# Nanobody mutations against a mycobacterial sigma-70 region 4 protein

The target was an RNA polymerase sigma factor 70 region 4 type 2 domain-containing protein from Mycobacteriaceae.

Target sequence: MTTDDHARLSSASPTTPPGVAPNRARVATALAHLSTDHRALLRRAVYDGWSTTQIAADLQIAENTVKAQLHYALRTLQQTLRDMGTVL

Starting nanobody, numbered sequentially: QVQLQESGGGLVQAGGSLRLSCAASGSISNIIYNGWYRQAPGKQRELLASIYKFGGTEYADSVKDRFTISRDNAKNTVYLQINSLKPEDTAVYYCNSESLVLFEDVFAYWGQGTQVTVSS

A model of the two together, with the target as the first chain:
Amino acid sequence: MTTDDHARLSSASPTTPPGVAPNRARVATALAHLSTDHRALLRRAVYDGWSTTQIAADLQIAENTVKAQLHYALRTLQQTLRDMGTVL
Amino acid sequence: QVQLQESGGGLVQAGGSLRLSCAASGSISNIIYNGWYRQAPGKQRELLASIYKFGGTEYADSVKDRFTISRDNAKNTVYLQINSLKPEDTAVYYCNSESLVLFEDVFAYWGQGTQVTVSS
């Protein structure tokens, strides 16, 4: 079942509708569209607990450059997911 | 699970300002994006402003001179400052958040909406 915006980024009722599996496949595809470097930055910043300051020091680049690359990565992920929501 | 609660709407005269708030609770550490949207009767929902986890912001061209999105991480609250309001800005305003869970899934959550009415 194709759900509304919850499978595509909207709120849903407390009871979870079927449809999570198709969303997961689309999310995996969208993550795969990111470069290896952008995926690694997101994992470090979102899940490994690194601050943008720590990443910048480790990579020896400006913190604003790290923020810009993370921003680009997140925007790309989101845009890819939104574009995929019209392809069925 | 993320719950979003919007506030700050109301009736305002043209030229006036409001600050809309969107307070988040629940599993907020996975939020990577917040957005503000609006929907007027008979129209499609319109994205107005976005703020990403690491600070980047983006605006719809129609509002970029008058609206400002910001976030207070200590309060887990996203704001939309809406200035120089026009009757055409009358709509229900919605906030949303997107969470990236387990680096595998993205979930969206929406607030209930807050009415903004701009009188001429």
């Amino acid at each position: 079942m194709t759900t509304d915006d919850h499978a595509r980024l909207s709120s849903a009722s407390p009871t979870t509708p079927p449809g999570v599996a198709p969303n997961r496949a689309r999310v995996a595809t969208a993550l795969a569209h990111l470069s290896t470097d952008h995926r690694a930055l997101l994992r470090r910043a979102v899940y490994d607990g690194w601050s943008t300051t720590q990443i910048a020091a480790d990579l020896q680049i400006a913190e604003n450059t790290v923020k810009a690359q993370l921003h680009y990565a997140l925007r790309t992920l989101q845009q890819t997911l939104r574009d995929m929501g019209t392809v069925l | 699970q993320v719950q979003l609660q919007e506030s700050g709407g109301g009736l305002v005269q043209a030229g006036g300002s409001l600050r809309l708030s969107c307070a988040a609770s629940g599993s907020i550490s996975n939020i990577i994006y917040n957005g503000w949207y609006r929907q007027a009767p008979g129209k499609q929902r319109e994205l107005l402003a976005s703020i990403y986890k690491f600070g980047g912001t983006e605006y719809a061209d129609s509002v970029k001179d008058r609206f400002t999105i910001s976030r207070d991480n200590a309060k887990n609250t996203v704001y939309l400052q809406i200035n120089s309001l026009k009757p055409e800005d009358t709509a229900v305003y919605y906030c949303n958040s997107e969470s990236l869970v387990l680096f595998e899934d993205v979930f969206a959550y929406w607030g209930q909406g807050t009415q903004v009415t701009v009188s001429s």

All structures and binding effects were predicted by computation, and none was measured experimentally.

## The face around target His71 and Gln78

The first mutation, E98Q, replaced a CDR3 glutamate that hydrogen-bonded to target Gln78 and formed a salt bridge with Arg82. Predicted binding was improved, and this mutant became the baseline. Gln98 kept the hydrogen bond and packed against target Leu88. A neutral amide probably suited that leucine's surroundings better than a charge did.

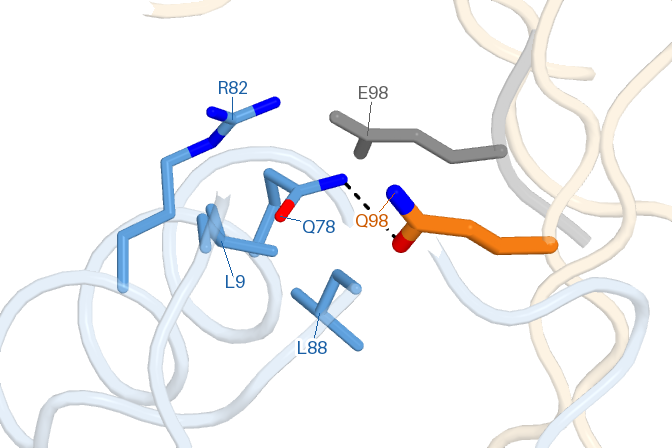
E98Q near target Gln78, Arg82 and Leu88, with the old side chain gray, the new one orange and target residues blue. In every panel, a dashed line is a polar contact in that particular model; the text counts only contacts that most of the models share.

Y33N+F54R+Q98T altered all three loops. Tyr33 had contacted target Gln78 and Arg82, Phe54 had lain against Ala45, Val46, Thr52, Leu70 and Leu74, and Gln98 had touched Gln78 and Leu88. The combination was predicted to impair binding severely. No reliable complex emerged to explain this, although arginine seemed ill suited to the largely nonpolar site of Phe54.

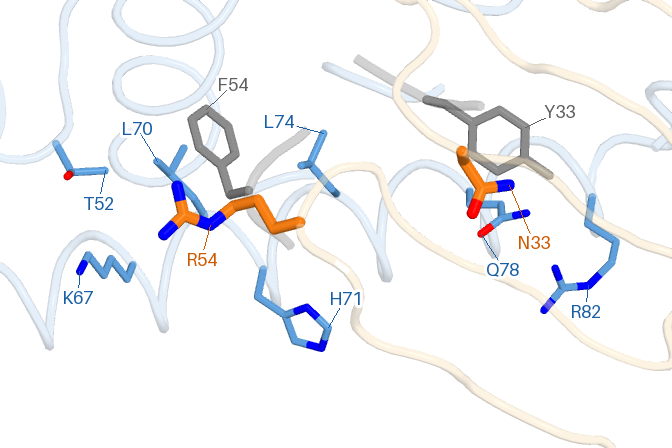
F54R and Y33N, with target Thr52, Leu70, Leu74, Gln78 and Arg82.

In Y52F+G56L+Y109F, the original Tyr52 of CDR2 had packed against target His71, Leu74, Arg75 and Gln78. Gly56 had grazed His71, and Tyr109 had no persistent contact. Predicted binding was reduced. The nanobody shifted, Phe52 retained the tyrosine's partners, Leu56 met His71, and Phe109 stayed clear. These contacts offered no obvious cause.

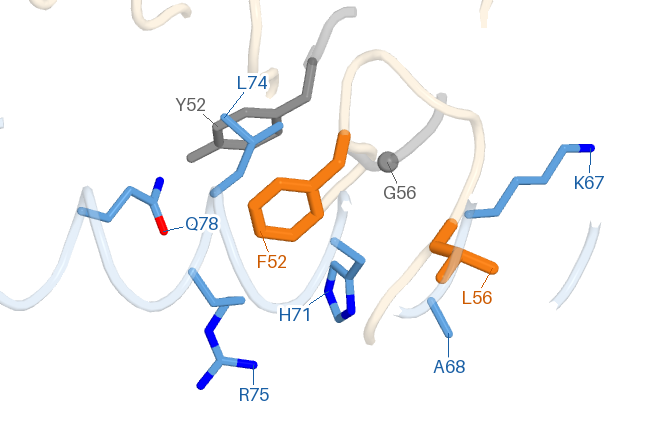
Y52F and G56L, with target His71, Leu74, Arg75 and Gln78.

G56A+F103Y changed the same glycine and a CDR3 phenylalanine that rested on target Leu31, Leu42 and Arg43. The pair was predicted to improve binding and was carried forward. In a shifted pose, Ala56 packed against His71, while Tyr103 touched Leu31 and Tyr47 and hydrogen-bonded to Arg43. Binder Glu58 also gained a hydrogen bond to His71, although Glu104 lost its salt bridge to target Arg24. Either the added methyl or the added hydroxyl could have helped.

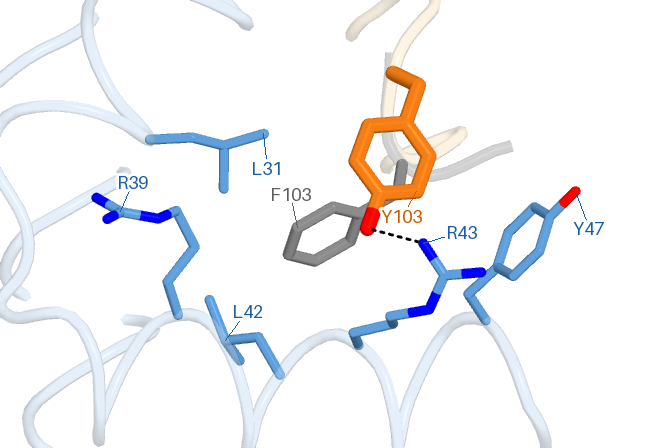
F103Y among target Leu31, Arg39, Leu42, Arg43 and Tyr47.

A56F enlarged the new alanine, whose only partner was target His71. Predicted binding was reduced. Phe56 reached Lys67 and Ala68 as well, but the nanobody moved, suggesting that the ring fitted only at the expense of the surrounding interface.

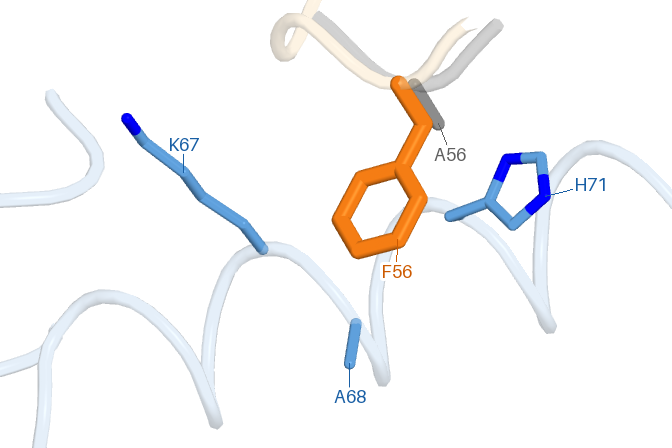
A56F beside target Lys67, Ala68 and His71.

## The nonpolar patches under CDR3 and CDR2

V106Y replaced a CDR3 valine that touched target Val27, Leu81 and Leu88. Predicted binding was essentially unchanged, so the baseline kept valine. Tyr106 contacted Leu77, Leu81 and Leu88, and its backbone hydrogen-bonded to target Asn23. Binder Asp105 lost its own bond to Asn23 as the pose adjusted, so gains and losses may have cancelled.

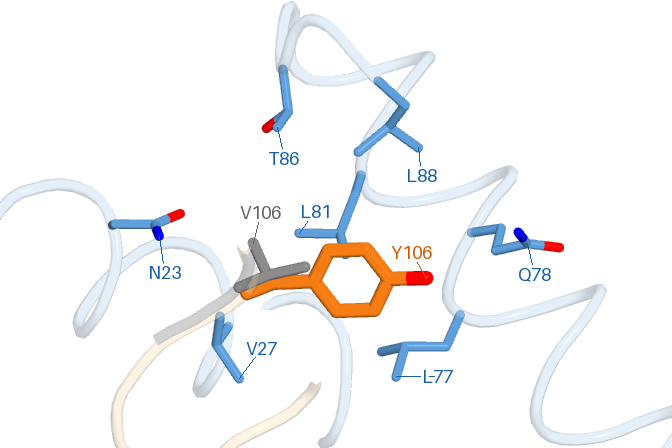
V106Y, with target Asn23, Val27, Leu77, Leu81 and Leu88.

F54S removed the CDR2 ring from target Ala45, Val46, Thr52, Leu70 and Leu74. This was predicted to impair binding greatly. Ser54 touched Leu70 and hydrogen-bonded to His71, while the repositioned binder lost the bond from Tyr52 to target Gln78. A small polar group apparently could not replace the ring's broad nonpolar surface.

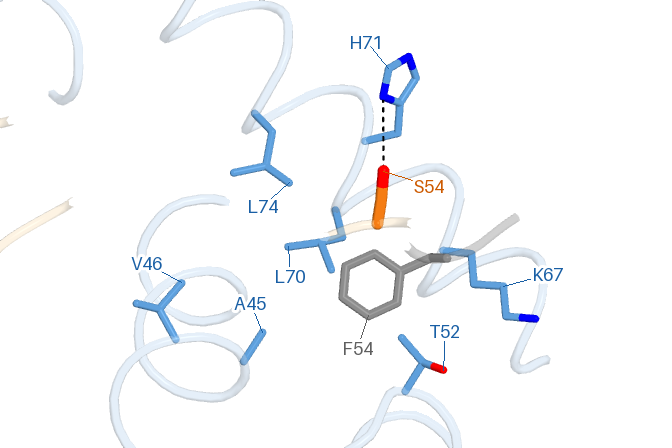
F54S, with target Ala45, Val46, Thr52, Leu70, His71 and Leu74.

F54D put a carboxylate in place of that same ring. Predicted binding was sharply reduced. Asp54 touched target Leu70 and Leu74 and hydrogen-bonded to His71, but the pose changed, and binder Tyr52 and Ala56 lost their packing against His71. The cost of placing a charge beside leucines probably added to the loss of the ring.

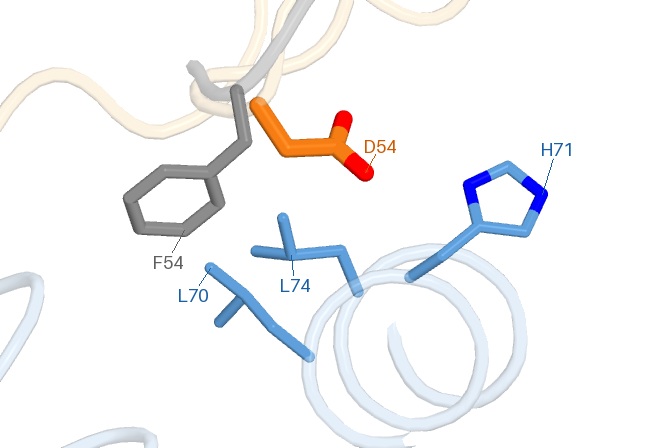
F54D near target Leu70, His71 and Leu74, with the old binder superimposed on the new pose.

## Contacts with target Gln78, Asn23 and Arg24

Y52D+D105Q replaced Tyr52, which lay along target His71, Leu74 and Arg75 and hydrogen-bonded to Gln78, and Asp105, which bonded to Asn23. The mutant was predicted to impair binding. Asp52 bonded to His71 and touched Leu74, while Gln105 only brushed Asn23 and Val27. Binder Phe54 also slipped off target Val46. Losing the tyrosine was a plausible cause, though the two effects were not separated.

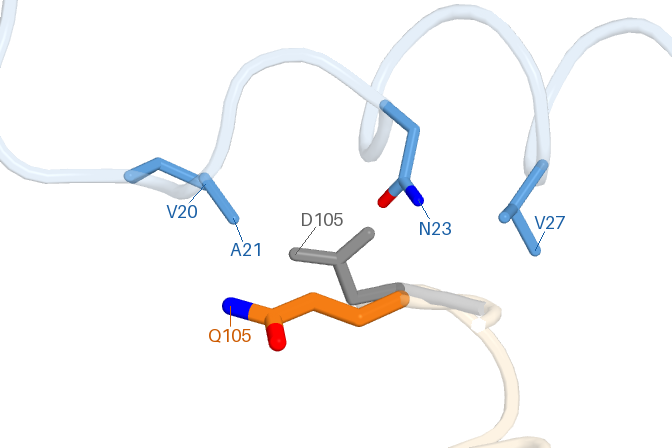
D105Q near target Val20, Ala21, Asn23 and Val27.

Y52L changed that tyrosine alone. Predicted binding was greatly reduced. Leu52 still touched target His71, Leu74 and Arg75 but no longer reached Gln78, and the binder shifted, losing contacts from Tyr33, Phe54 and Glu58. Nonpolar character seemed insufficient here: a flat ring probably helped to position its neighbors.

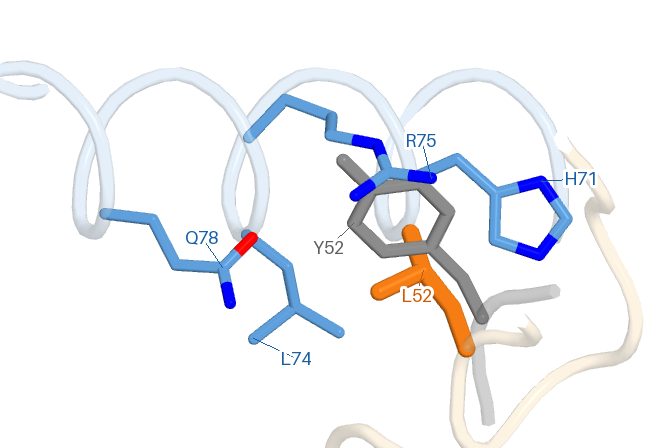
Y52L, with target His71, Leu74, Arg75 and Gln78.

A56H+Q98D+E104Q altered the alanine against target His71, the glutamine against Gln78 and Leu88, and a glutamate whose backbone bonded to that of Arg24. Together they were predicted to impair binding severely. The complex was too uncertain to interpret, although bulk at 56 and an acid at 98 had each been disfavored earlier.

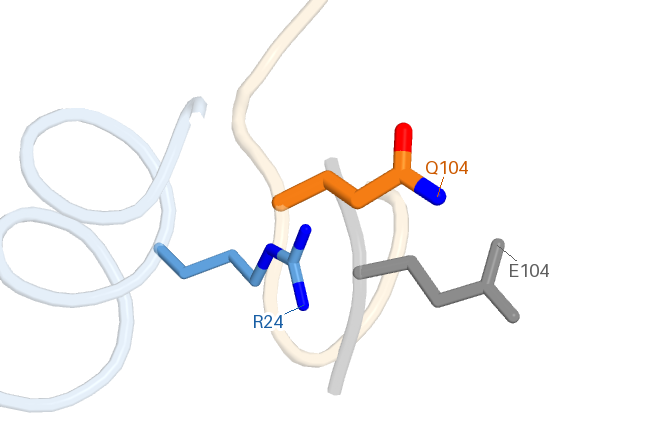
E104Q beside target Arg24.

F54S+D105H removed both the ring on the target's Val46 and Leu70 patch and the aspartate bonded to Asn23. Predicted binding was again much reduced. In the altered pose, Ser54 hydrogen-bonded to target His71, and His105 packed against Arg24 and Arg26. The earlier single mutant suggested that F54S was enough to explain the loss.

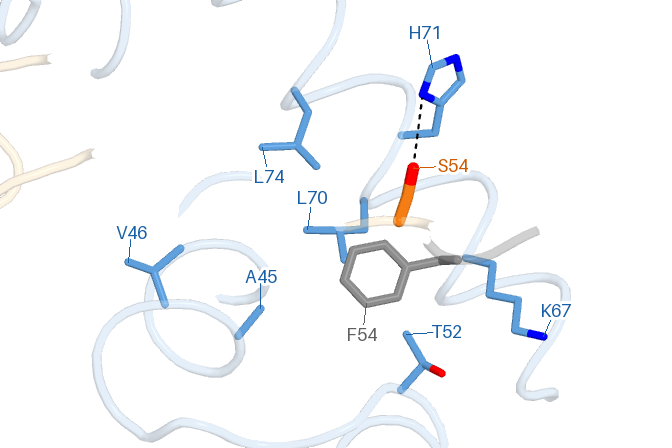
F54S, with target Ala45, Val46, Thr52, Leu70, His71 and Leu74.

## Side-chain shape in CDR2 and CDR3

F54I substituted a branched hydrocarbon for the ring on target Ala45, Val46, Thr52, Leu70 and Leu74. It was predicted to impair binding, though less than serine or aspartate. Ile54 touched Thr52, Lys67, Leu70 and His71 but missed Ala45, Val46 and Leu74. It probably supplied suitable chemistry without the reach to span the patch.

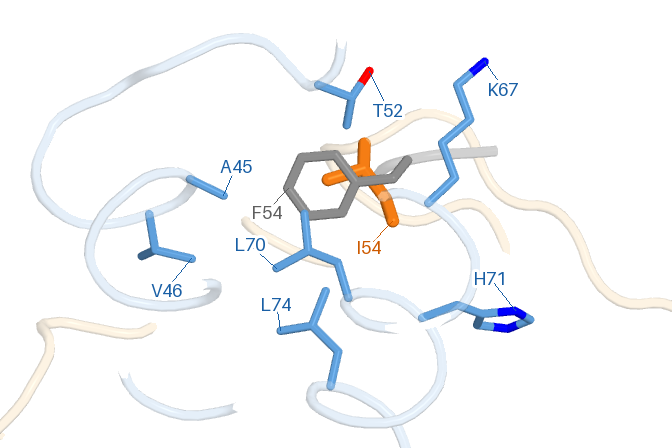
F54I, with target Ala45, Val46, Thr52, Lys67, Leu70, His71 and Leu74.

D105A trimmed away the carboxylate bonded to target Asn23. Predicted binding was about unchanged, and the mutation was not kept. The pose shifted, leaving Ala105 in only glancing contact with Pro22 and Val27. The aspartate's hydrogen bond had apparently contributed little.

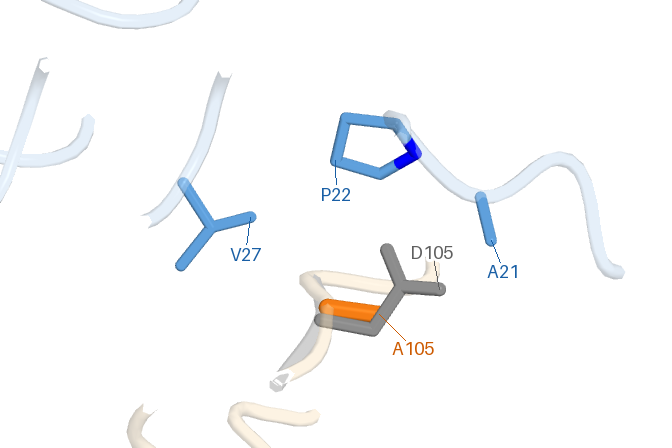
D105A near target Ala21, Pro22 and Val27, with the old binder superimposed on the new pose.

Y52N+A56L changed two residues that packed against target His71, of which Tyr52 also contacted Leu74, Arg75 and Gln78. Predicted binding was strongly reduced. Asn52 bonded to His71 and touched Leu74, Leu56 lay against His71, and the displaced binder lost contacts from Tyr33 and Glu58. Both ring loss at 52 and crowding at 56 could have contributed.

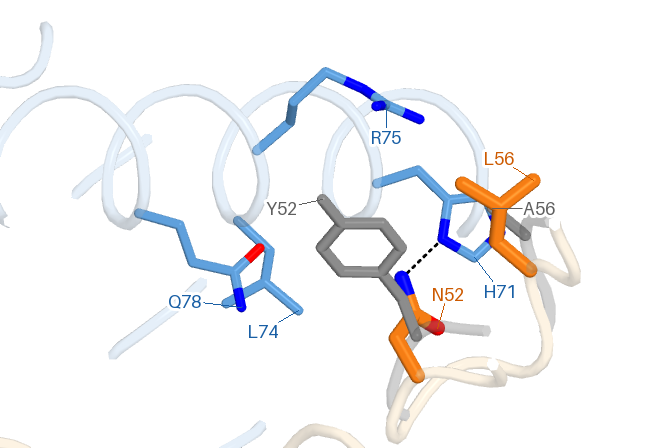
Y52N and A56L, with target His71, Leu74, Arg75 and Gln78.

Y103F+D105Y+V106Y reworked CDR3. Tyr103 had contacted target Leu31, Arg43 and Tyr47, Asp105 had bonded to Asn23, and Val106 had touched Val27, Leu81 and Leu88. Predicted binding was improved, making this the new baseline. Phe103 packed against Leu31, Arg39, Leu42, Arg43 and Tyr47, and Tyr105 against Val20, Asn23 and Arg24. Tyr106 met Leu77, Leu81 and Leu88, with a backbone bond to Asn23. Broader aromatic packing may have helped, but V106Y alone had been neutral, and no single mutation could be credited.

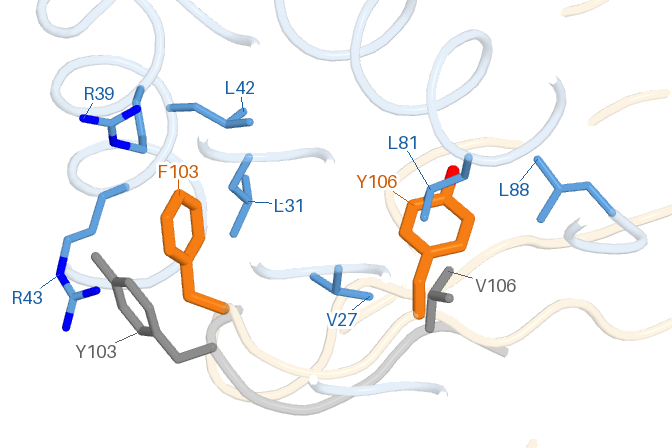
Y103F and V106Y, with target Val27, Leu31, Leu42, Arg43, Leu81 and Leu88.

I32V+Y52F shortened a CDR1 isoleucine on target Leu74 and removed the tyrosine's hydrogen bond to Gln78. Predicted binding was effectively unchanged, and the baseline stood. Val32 touched Val46 and Leu74, while Phe52 preserved the packing against His71, Leu74 and Arg75. This suggested that the ring at 52 mattered more than its hydroxyl.

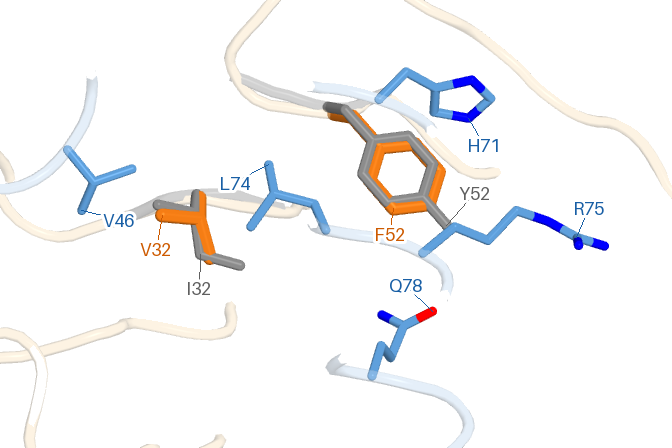
Y52F and I32V, with target Val46, His71, Leu74, Arg75 and Gln78.

Y105R replaced the tyrosine lying against target Val20, Asn23 and Arg24. It left predicted binding about unchanged and was not adopted. Arg105 packed against Arg24 despite their like charges, while binder Glu104 lost its packing there. The contacts did not explain this tolerance, though the site may have been open to solvent.

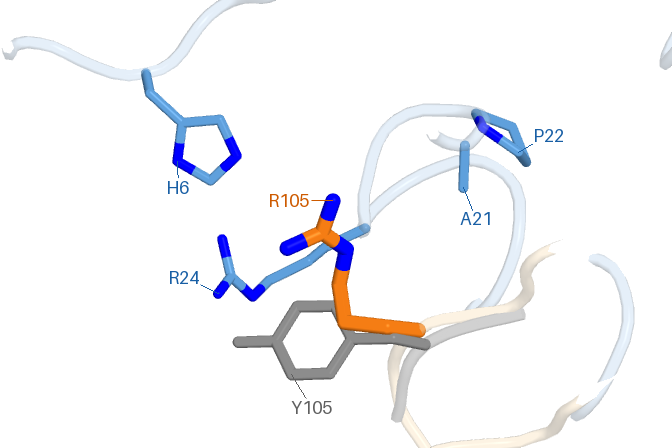
Y105R near target Ala21, Pro22 and Arg24, with the old binder superimposed on the new pose.

## The interface as a whole

The best design carried G56A+E98Q+D105Y+V106Y, with position 103 restored to phenylalanine. Its modelled interface was confident, and its predicted binding was greatly improved over the start.

Final nanobody: QVQLQESGGGLVQAGGSLRLSCAASGSISNIIYNGWYRQAPGKQRELLASIYKFGATEYADSVKDRFTISRDNAKNTVYLQINSLKPEDTAVYYCNSQSLVLFEYYFAYWGQGTQVTVSS

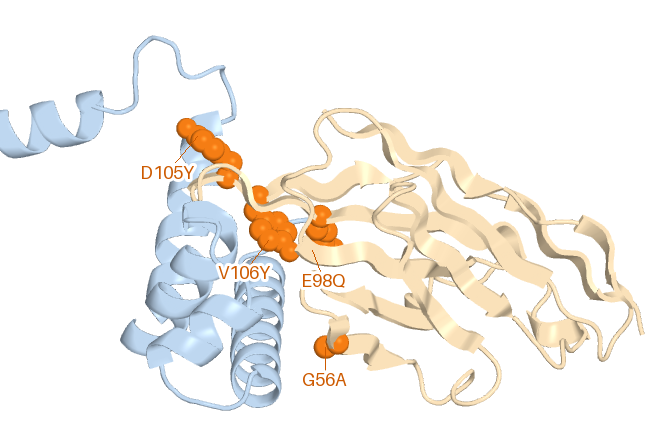
The final complex, with the target pale blue, the binder pale orange and side chains that differ from the start as orange spheres.

The predictions favored two aromatic anchors in CDR2: phenylalanine at 54, spanning target Ala45, Val46, Thr52, Leu70 and Leu74, and tyrosine or possibly phenylalanine at 52, along His71, Leu74 and Arg75. Beside them, they favored a small residue such as alanine at 56.

In CDR3, they favored neutral glutamine at 98, by target Gln78 and Leu88, and accepted phenylalanine or tyrosine at 103, by Leu31 and Tyr47. Valine or tyrosine at 106 covered target Leu81 and Leu88, while position 105 tolerated varied chemistry. The changes to avoid were nonaromatic residues at 52 or 54, especially small polar ones at 54, and bulk at 56, even when they made new contacts.